Q: The target is an ADF-H domain-containing protein from Zingiberales: MAFLRSSSNASSGMGVAEDCRDIFLELQRKKTHRYVIFKIDEKQKQVIVEKTGGATESYDDFLASLPENDCRYAVYDFDFVTEENCQKSKIFFIAWSPSISRIRAKMLYATSKDRFRREMDGVHYEIQATDPSEVDLEILRDRAH

The starting binder is an antibody Fv, with heavy (HC) and light (LC) chains: VH: QVQLQESGPGLVKPSETLSLTCTVSGFSDPYVSDHWVRQAPGKGLEWLGVIDYEEDTDYNTPFTSRLTISVDTSKNQFSLKLSSVTAADTAVYYCARTHLRALAHWGQGTLVTVSS VL: EIVLTQSPDFQSVTPKEKVTITCRASQSVKKNLHWYQQKPDQSPKLLIKHAKKLNSGIPSRFSGSGSGTDFTLTINSLEAEDAATYYCQQFEQYPLTFGQGTKLEIK

Here is the predicted structure of the unmutated complex.
Amino acid sequence: MAFLRSSSNASSGMGVAEDCRDIFLELQRKKTHRYVIFKIDEKQKQVIVEKTGGATESYDDFLASLPENDCRYAVYDFDFVTEENCQKSKIFFIAWSPSISRIRAKMLYATSKDRFRREMDGVHYEIQATDPSEVDLEILRDRAH
Amino acid sequence: QVQLQESGPGLVKPSETLSLTCTVSGFSDPYVSDHWVRQAPGKGLEWLGVIDYEEDTDYNTPFTSRLTISVDTSKNQFSLKLSSVTAADTAVYYCARTHLRALAHWGQGTLVTVSS
Amino acid sequence: EIVLTQSPDFQSVTPKEKVTITCRASQSVKKNLHWYQQKPDQSPKLLIKHAKKLNSGIPSRFSGSGSGTDFTLTINSLEAEDAATYYCQQFEQYPLTFGQGTKLEIK
């Protein structure tokens, strides 16, 4: 499977662990996950689930779970109430790529993103972020309105 | 909630090694970095260096040959050693820890005097 | 290395007035600029993070603005307890650097 794609150009060849899709579906259906953080496991050559968090965690707790100098992918389920008092949910995909990350990590995550995104059917918005100020809660709120 | 406290000798002789320890207590975020900053009397803040959650270090350019920052995770401590000190190294030394890539938590500072 | 230059170095101010302190970076730090307050014989205290975000527990009379190379700290109605030295600091890249400081005194 991975070796059948090893001659492909334009991508890293990283796979997606099966539980990534399962955990994303749980988040999408509002079970217990407010967010999920994914990392690339280079040894297994696939994206894996690193951490999940629930609605009791603050947005700052979510951001603090992203490494200061390493890359991650994340999904965040943003709940809000419209001006008409309707509850809405928008799912954000966050490509976390700090400027001070190693160049190899930034390249690996950049080239693996499109393959991984195909498993995340139902994401409404994507944010590229190199520091917490680029993915602050106000940015999510502005996009969702 | 997170508390930092510097400890170590307040007086160090010239040419010797200044050695300080910062003890961290309380719960903290998983991906923090720990920093040393100093302030000479009447002067501004000077960043010395960092040790991150992977134990990688980075030092300010003037200190690369004299400074070592290390961590003892079993004691929740990180340390500074500055070799070959002179009177110019007399300063208040602070340890600090990040929250969301800002130096949010600071120790109270400890004065180190370099004198014969 | 990124040099941060604050202005003014010193300001004598009257309570209730608006105070503005600037910080200019030698190259872009995007929004990765923080402001600290230091009172005599105390450790620095984080006031503003990421150019404009008020740190927890900081009074709303403090605000920050800017991005890239030009940043401003504002105190909208100065109180006597605000007499301190203020530093900007960038966290865009190592080595981390501080501005030279701005000392505010009550007139």

Where does it sit?

A: On a largely acidic surface, centred on target D60 to D70 and T130 to D136. Both the structures and the changes in binding come from a model's predictions for each variant, not from measurements. Numbering runs sequentially along each chain, and residues without HC or LC belong to the target.

Q: What happens in the first round, with HC D to N at position 29?

A: The modelled interaction gets weaker, so the edit is dropped. Either side chain in this CDR-H1 position rests against target A64, and the contacts don't explain the loss.

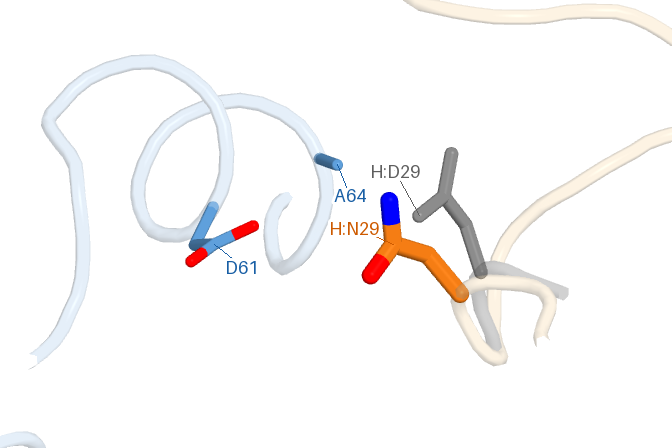
HC D to N at position 29, with the old side chain gray, the new one orange, and target D61 and A64 blue. In every panel, a dashed line is a polar contact in that particular model; some don't hold up in repeat predictions, and the text doesn't count them.

Q: And LC N to Y at position 32?

A: The design is far less likely to bind, by the model. In CDR-L1, the asparagine hydrogen-bonds to target D131. With tyrosine, the model cannot place the binder reliably, perhaps because the ring is too bulky.

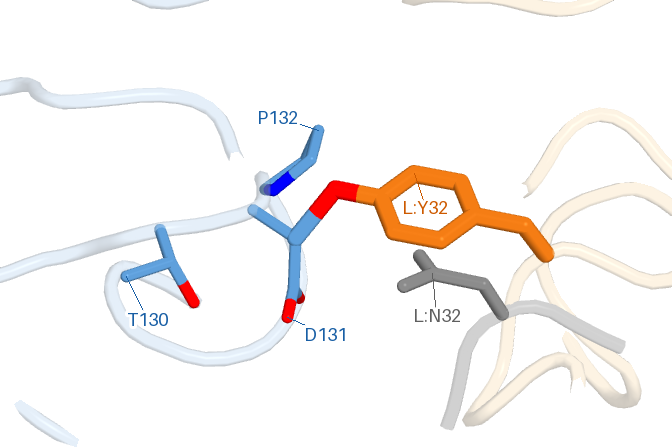
LC N to Y at position 32, beside target T130, D131 and P132.

Q: What about HC Y to V at position 31?

A: Predicted binding falls sharply. The tyrosine hydrogen-bonds to target E50 and lies across S65, L66 and P67. Valine probably cannot span that surface, and no dependable arrangement emerges.

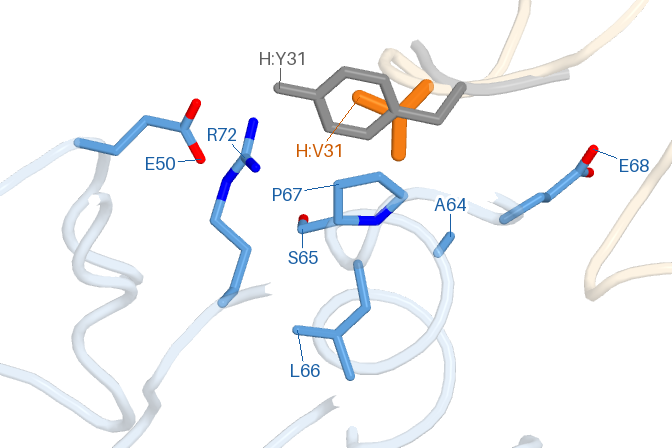
HC Y to V at position 31, near target E50, S65, L66 and P67.

Q: And HC Y to H at position 31?

A: The modelled interaction again gets much weaker. Histidine retains only the contact with target P67, and HC Y53 loses its hydrogen bond to N69. A smaller, more polar ring seems insufficient.

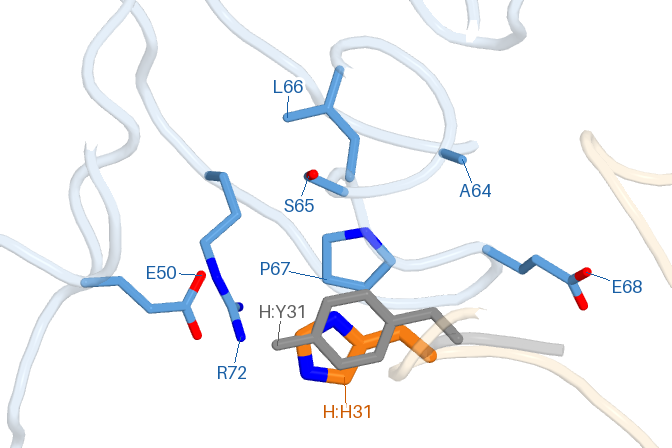
HC Y to H at position 31, near target E50 and P67.

Q: How does LC N to R at position 32 fare?

A: Binding becomes less likely, by the model. Arginine trades the hydrogen bond to target D131 for one to T130, plus salt bridges with D131 and E134. However, HC S33 loses its bond to E68, and HC D56 its salt bridge with R102. The longer side chain may shift the whole binder.

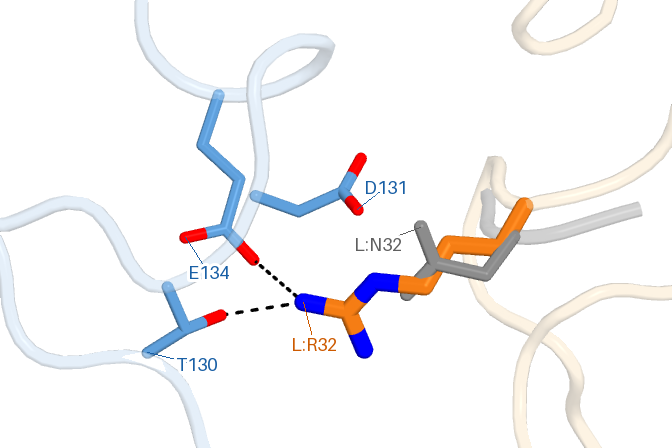
LC N to R at position 32, with target T130, D131 and E134.

Q: What does HC S to E at position 33 do?

A: It greatly weakens the modelled interaction. The serine hydrogen-bonds to target E68, whereas glutamate leaves the binder's placement uncertain. Repulsion between the two acids is a plausible cause.

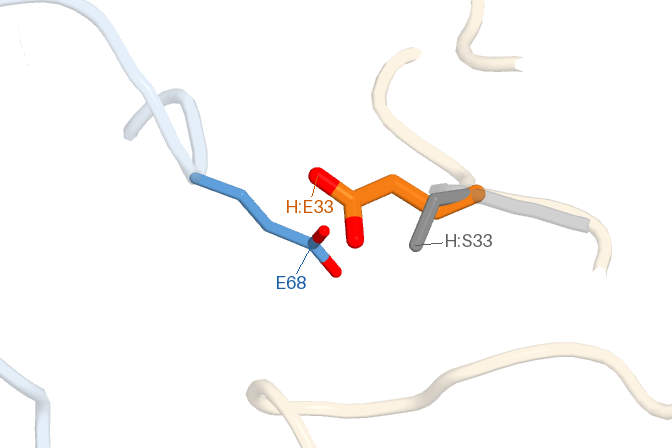
HC S to E at position 33, overlaid on the earlier design's pose beside target E68.

Q: And LC H to L at position 50?

A: The model makes this variant much less likely to bind, so the starting design remains the best design so far. Both residues touch target P132 and S133 from CDR-L2, which leaves the drop unexplained.

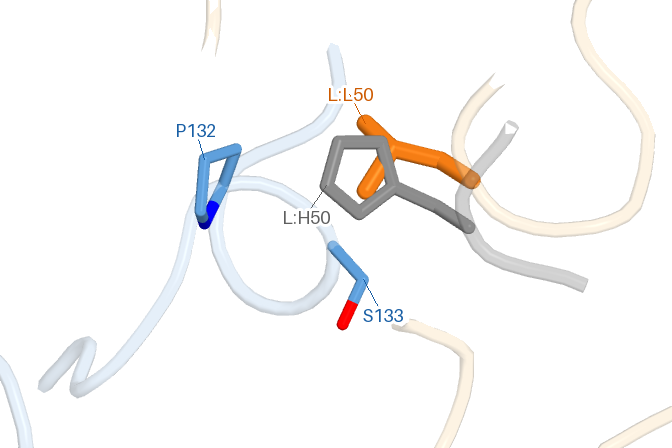
LC H to L at position 50, beside target P132 and S133.

Q: What about HC L to I at position 100?

A: The modelled interaction gets stronger, and the edit is carried forward. This CDR-H3 residue still packs against target D60, L63 and A64, and now reaches P132. HC R101 also meets P132, and LC K30 gains a salt bridge with D131. Isoleucine's branching may fit better between the site's two stretches.

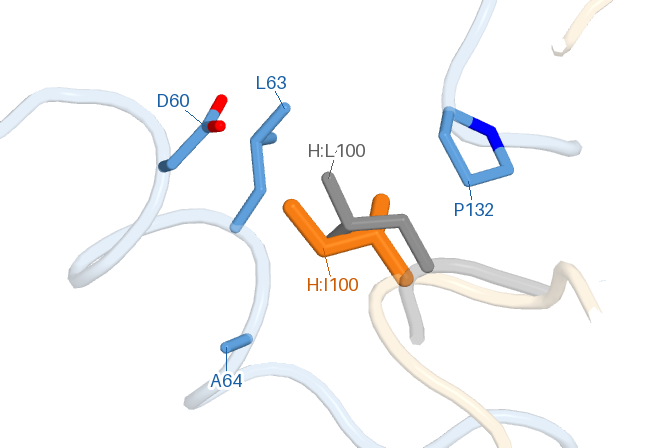
HC L to I at position 100, among target D60, L63, A64 and P132.

Q: From there, what does HC R to M at position 101 do?

A: Predicted binding hardly moves, and arginine stays. Methionine keeps the contacts with target E68 and P132 and adds W96. LC E92 and LC Y94 gain contacts, but LC K30 loses its salt bridge, so the changes may cancel.

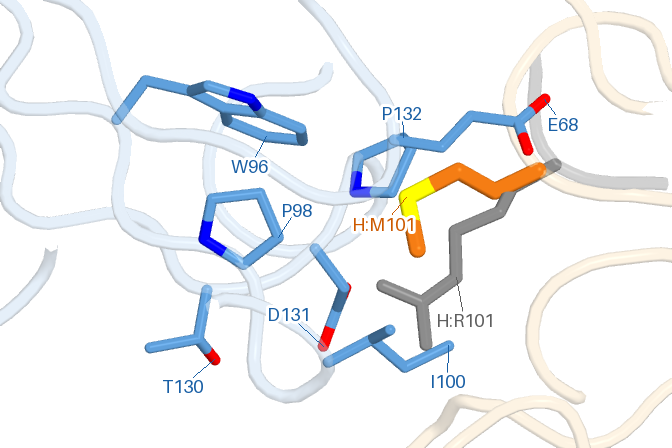
HC R to M at position 101, with target E68, W96 and P132.

Q: And HC I to H at position 100?

A: Binding is far less likely, by the model. Isoleucine's packing against target D60, L63, A64 and P132 gives way to an uncertain complex. A flat, polar ring probably fits this spot poorly.

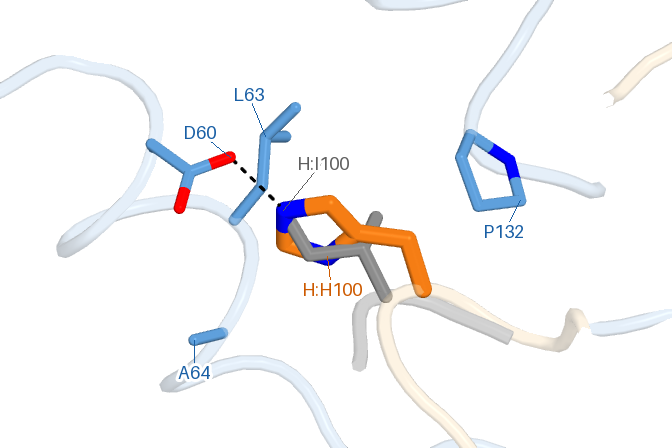
HC I to H at position 100, among target D60, L63, A64 and P132.

Q: How does HC D to M at position 52 fare?

A: The modelled interaction gets much stronger, making this the best design so far. In CDR-H2, aspartate hydrogen-bonds to target N69, while methionine packs against N69 and the target's own I100. HC P30 now touches S65, HC Y31 forms a backbone hydrogen bond with A64, and HC Y53 bonds to K39, although HC T98 lets go of E68. Adding nonpolar contact and removing a negative charge near an acidic loop may both help.

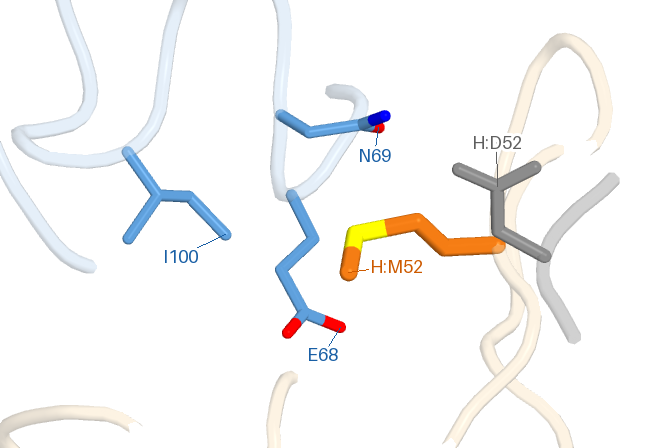
HC D to M at position 52, with target E68, N69 and I100.

Q: What about LC K to S at position 31?

A: The design is about as likely to bind, by the model, and lysine stays. Both residues only graze target S133, so little seems to depend on this side chain.

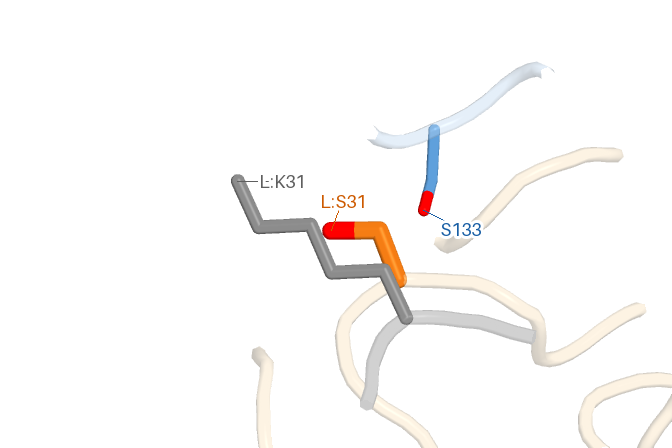
LC K to S at position 31, near target S133.

Q: And HC Y to V at position 53?

A: The modelled interaction holds roughly steady, and the edit is not kept. Tyrosine hydrogen-bonds to target K39, R72 and N69 and leans on D70, whereas valine merely brushes N69. New contacts elsewhere may compensate, including HC D56 with R102 and HC T98 with E68.

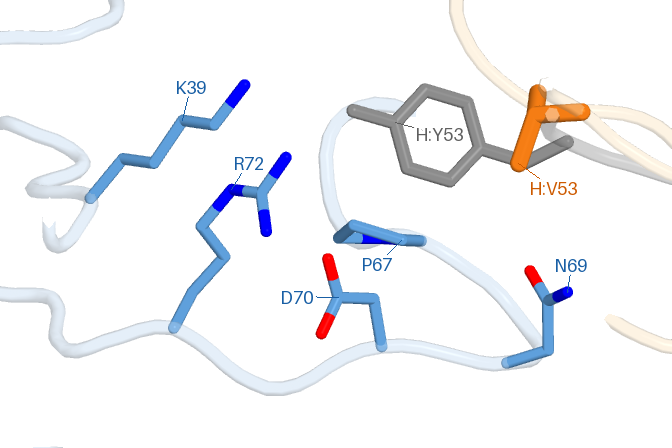
HC Y to V at position 53, with target K39, N69, D70 and R72.

Q: What does LC K to R at position 53 do?

A: It leaves predicted binding much the same, so lysine remains. The salt bridge moves from target D136 to D60, apparently an even trade.

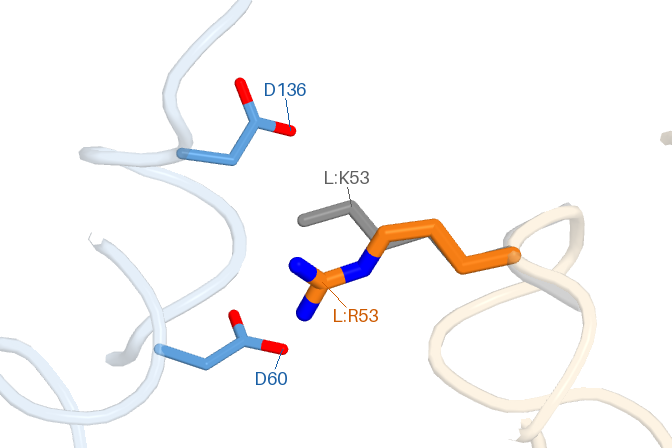
LC K to R at position 53, with target D60 and D136.

Q: How about HC Y to F at position 31?

A: The model sees little difference, and tyrosine is retained. Phenylalanine gives up the hydrogen bonds to target E50 and R72 but still covers S65, L66 and P67 and keeps the backbone bond to A64. Together with valine and histidine on the starting design, this suggests that the six-membered ring matters more than its hydroxyl.

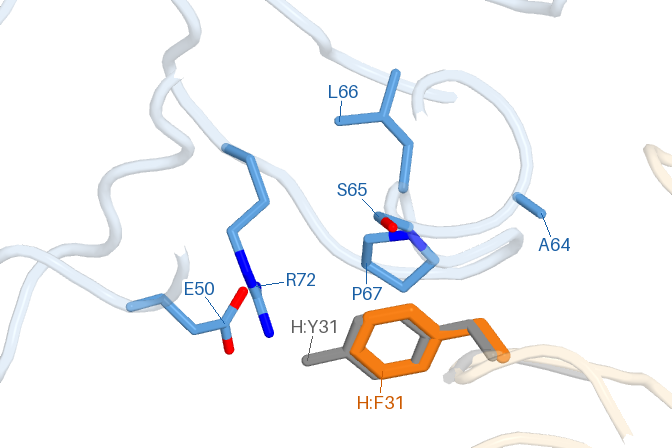
HC Y to F at position 31, near target E50, S65, L66, P67 and R72.

Q: And LC H to W at position 50?

A: The modelled interaction is about as strong, and histidine stays. Tryptophan extends the contact from target P132 to D131 and S133. Given the earlier leucine result, a flat ring against the proline may be what counts.

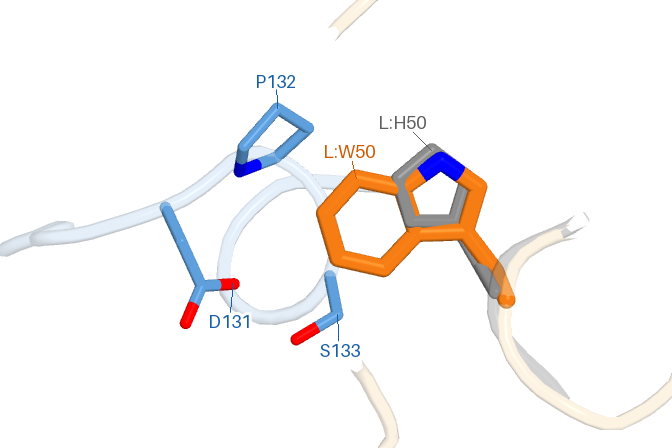
LC H to W at position 50, beside target D131, P132 and S133.

Q: What happens with LC F to N at position 91?

A: The predicted chance of binding is essentially unchanged, and the edit is set aside. Phenylalanine in CDR-L3 touches target E68, while asparagine has no consistent partner. LC K53 loses its salt bridge with D136, but HC M52 picks up contact with E68, possibly offsetting the losses.

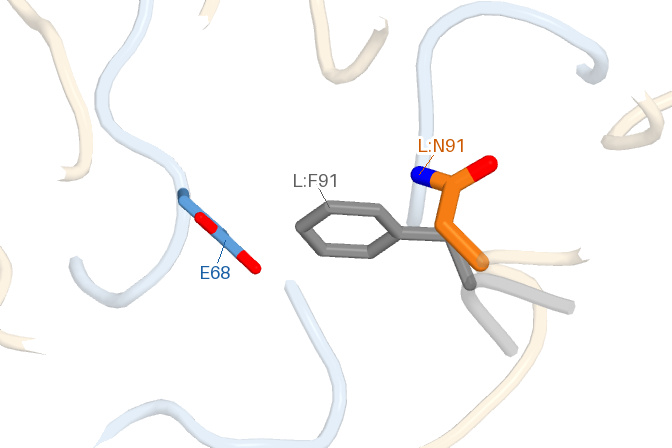
LC F to N at position 91, near target E68.

Q: Which design is best overall?

A: The one combining HC L to I at position 100 with HC D to M at position 52. Its interface is confidently predicted, and it is far more likely to bind than the start, by the model: VH: QVQLQESGPGLVKPSETLSLTCTVSGFSDPYVSDHWVRQAPGKGLEWLGVIMYEEDTDYNTPFTSRLTISVDTSKNQFSLKLSSVTAADTAVYYCARTHIRALAHWGQGTLVTVSS VL: EIVLTQSPDFQSVTPKEKVTITCRASQSVKKNLHWYQQKPDQSPKLLIKHAKKLNSGIPSRFSGSGSGTDFTLTINSLEAEDAATYYCQQFEQYPLTFGQGTKLEIK

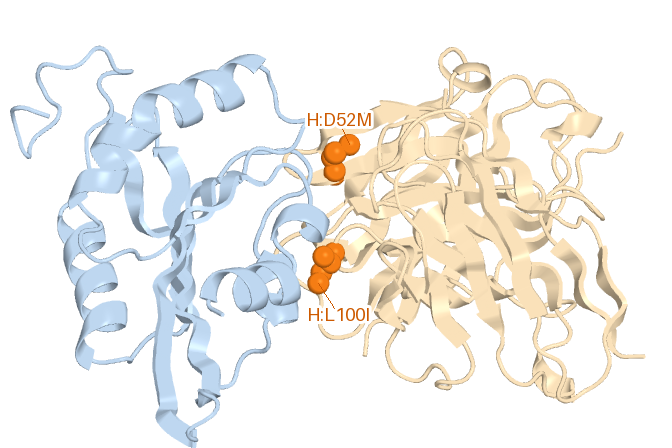
The final complex, with the target pale blue, the binder pale orange and the changed side chains as orange spheres.

Q: What does this target want from a binder?

A: Despite the site's acidity, the predictions favor well-fitted nonpolar packing: isoleucine at HC 100 between target L63 and P132, methionine at HC 52 against target N69 and I100, and tyrosine or phenylalanine at HC 31 across S65 to P67. They also favor histidine or tryptophan at LC 50 against P132, and small hydrogen-bonding residues facing the acids, namely HC S33 at E68 and LC N32 at D131.

HC 53, HC 101, LC 31, LC 53 and LC 91 each tolerate the one replacement tried. The predictions disfavor bulk at LC 32, even when it brings salt bridges, as well as glutamate at HC 33, smaller side chains at HC 31, histidine at HC 100, leucine at LC 50 and asparagine at HC 29.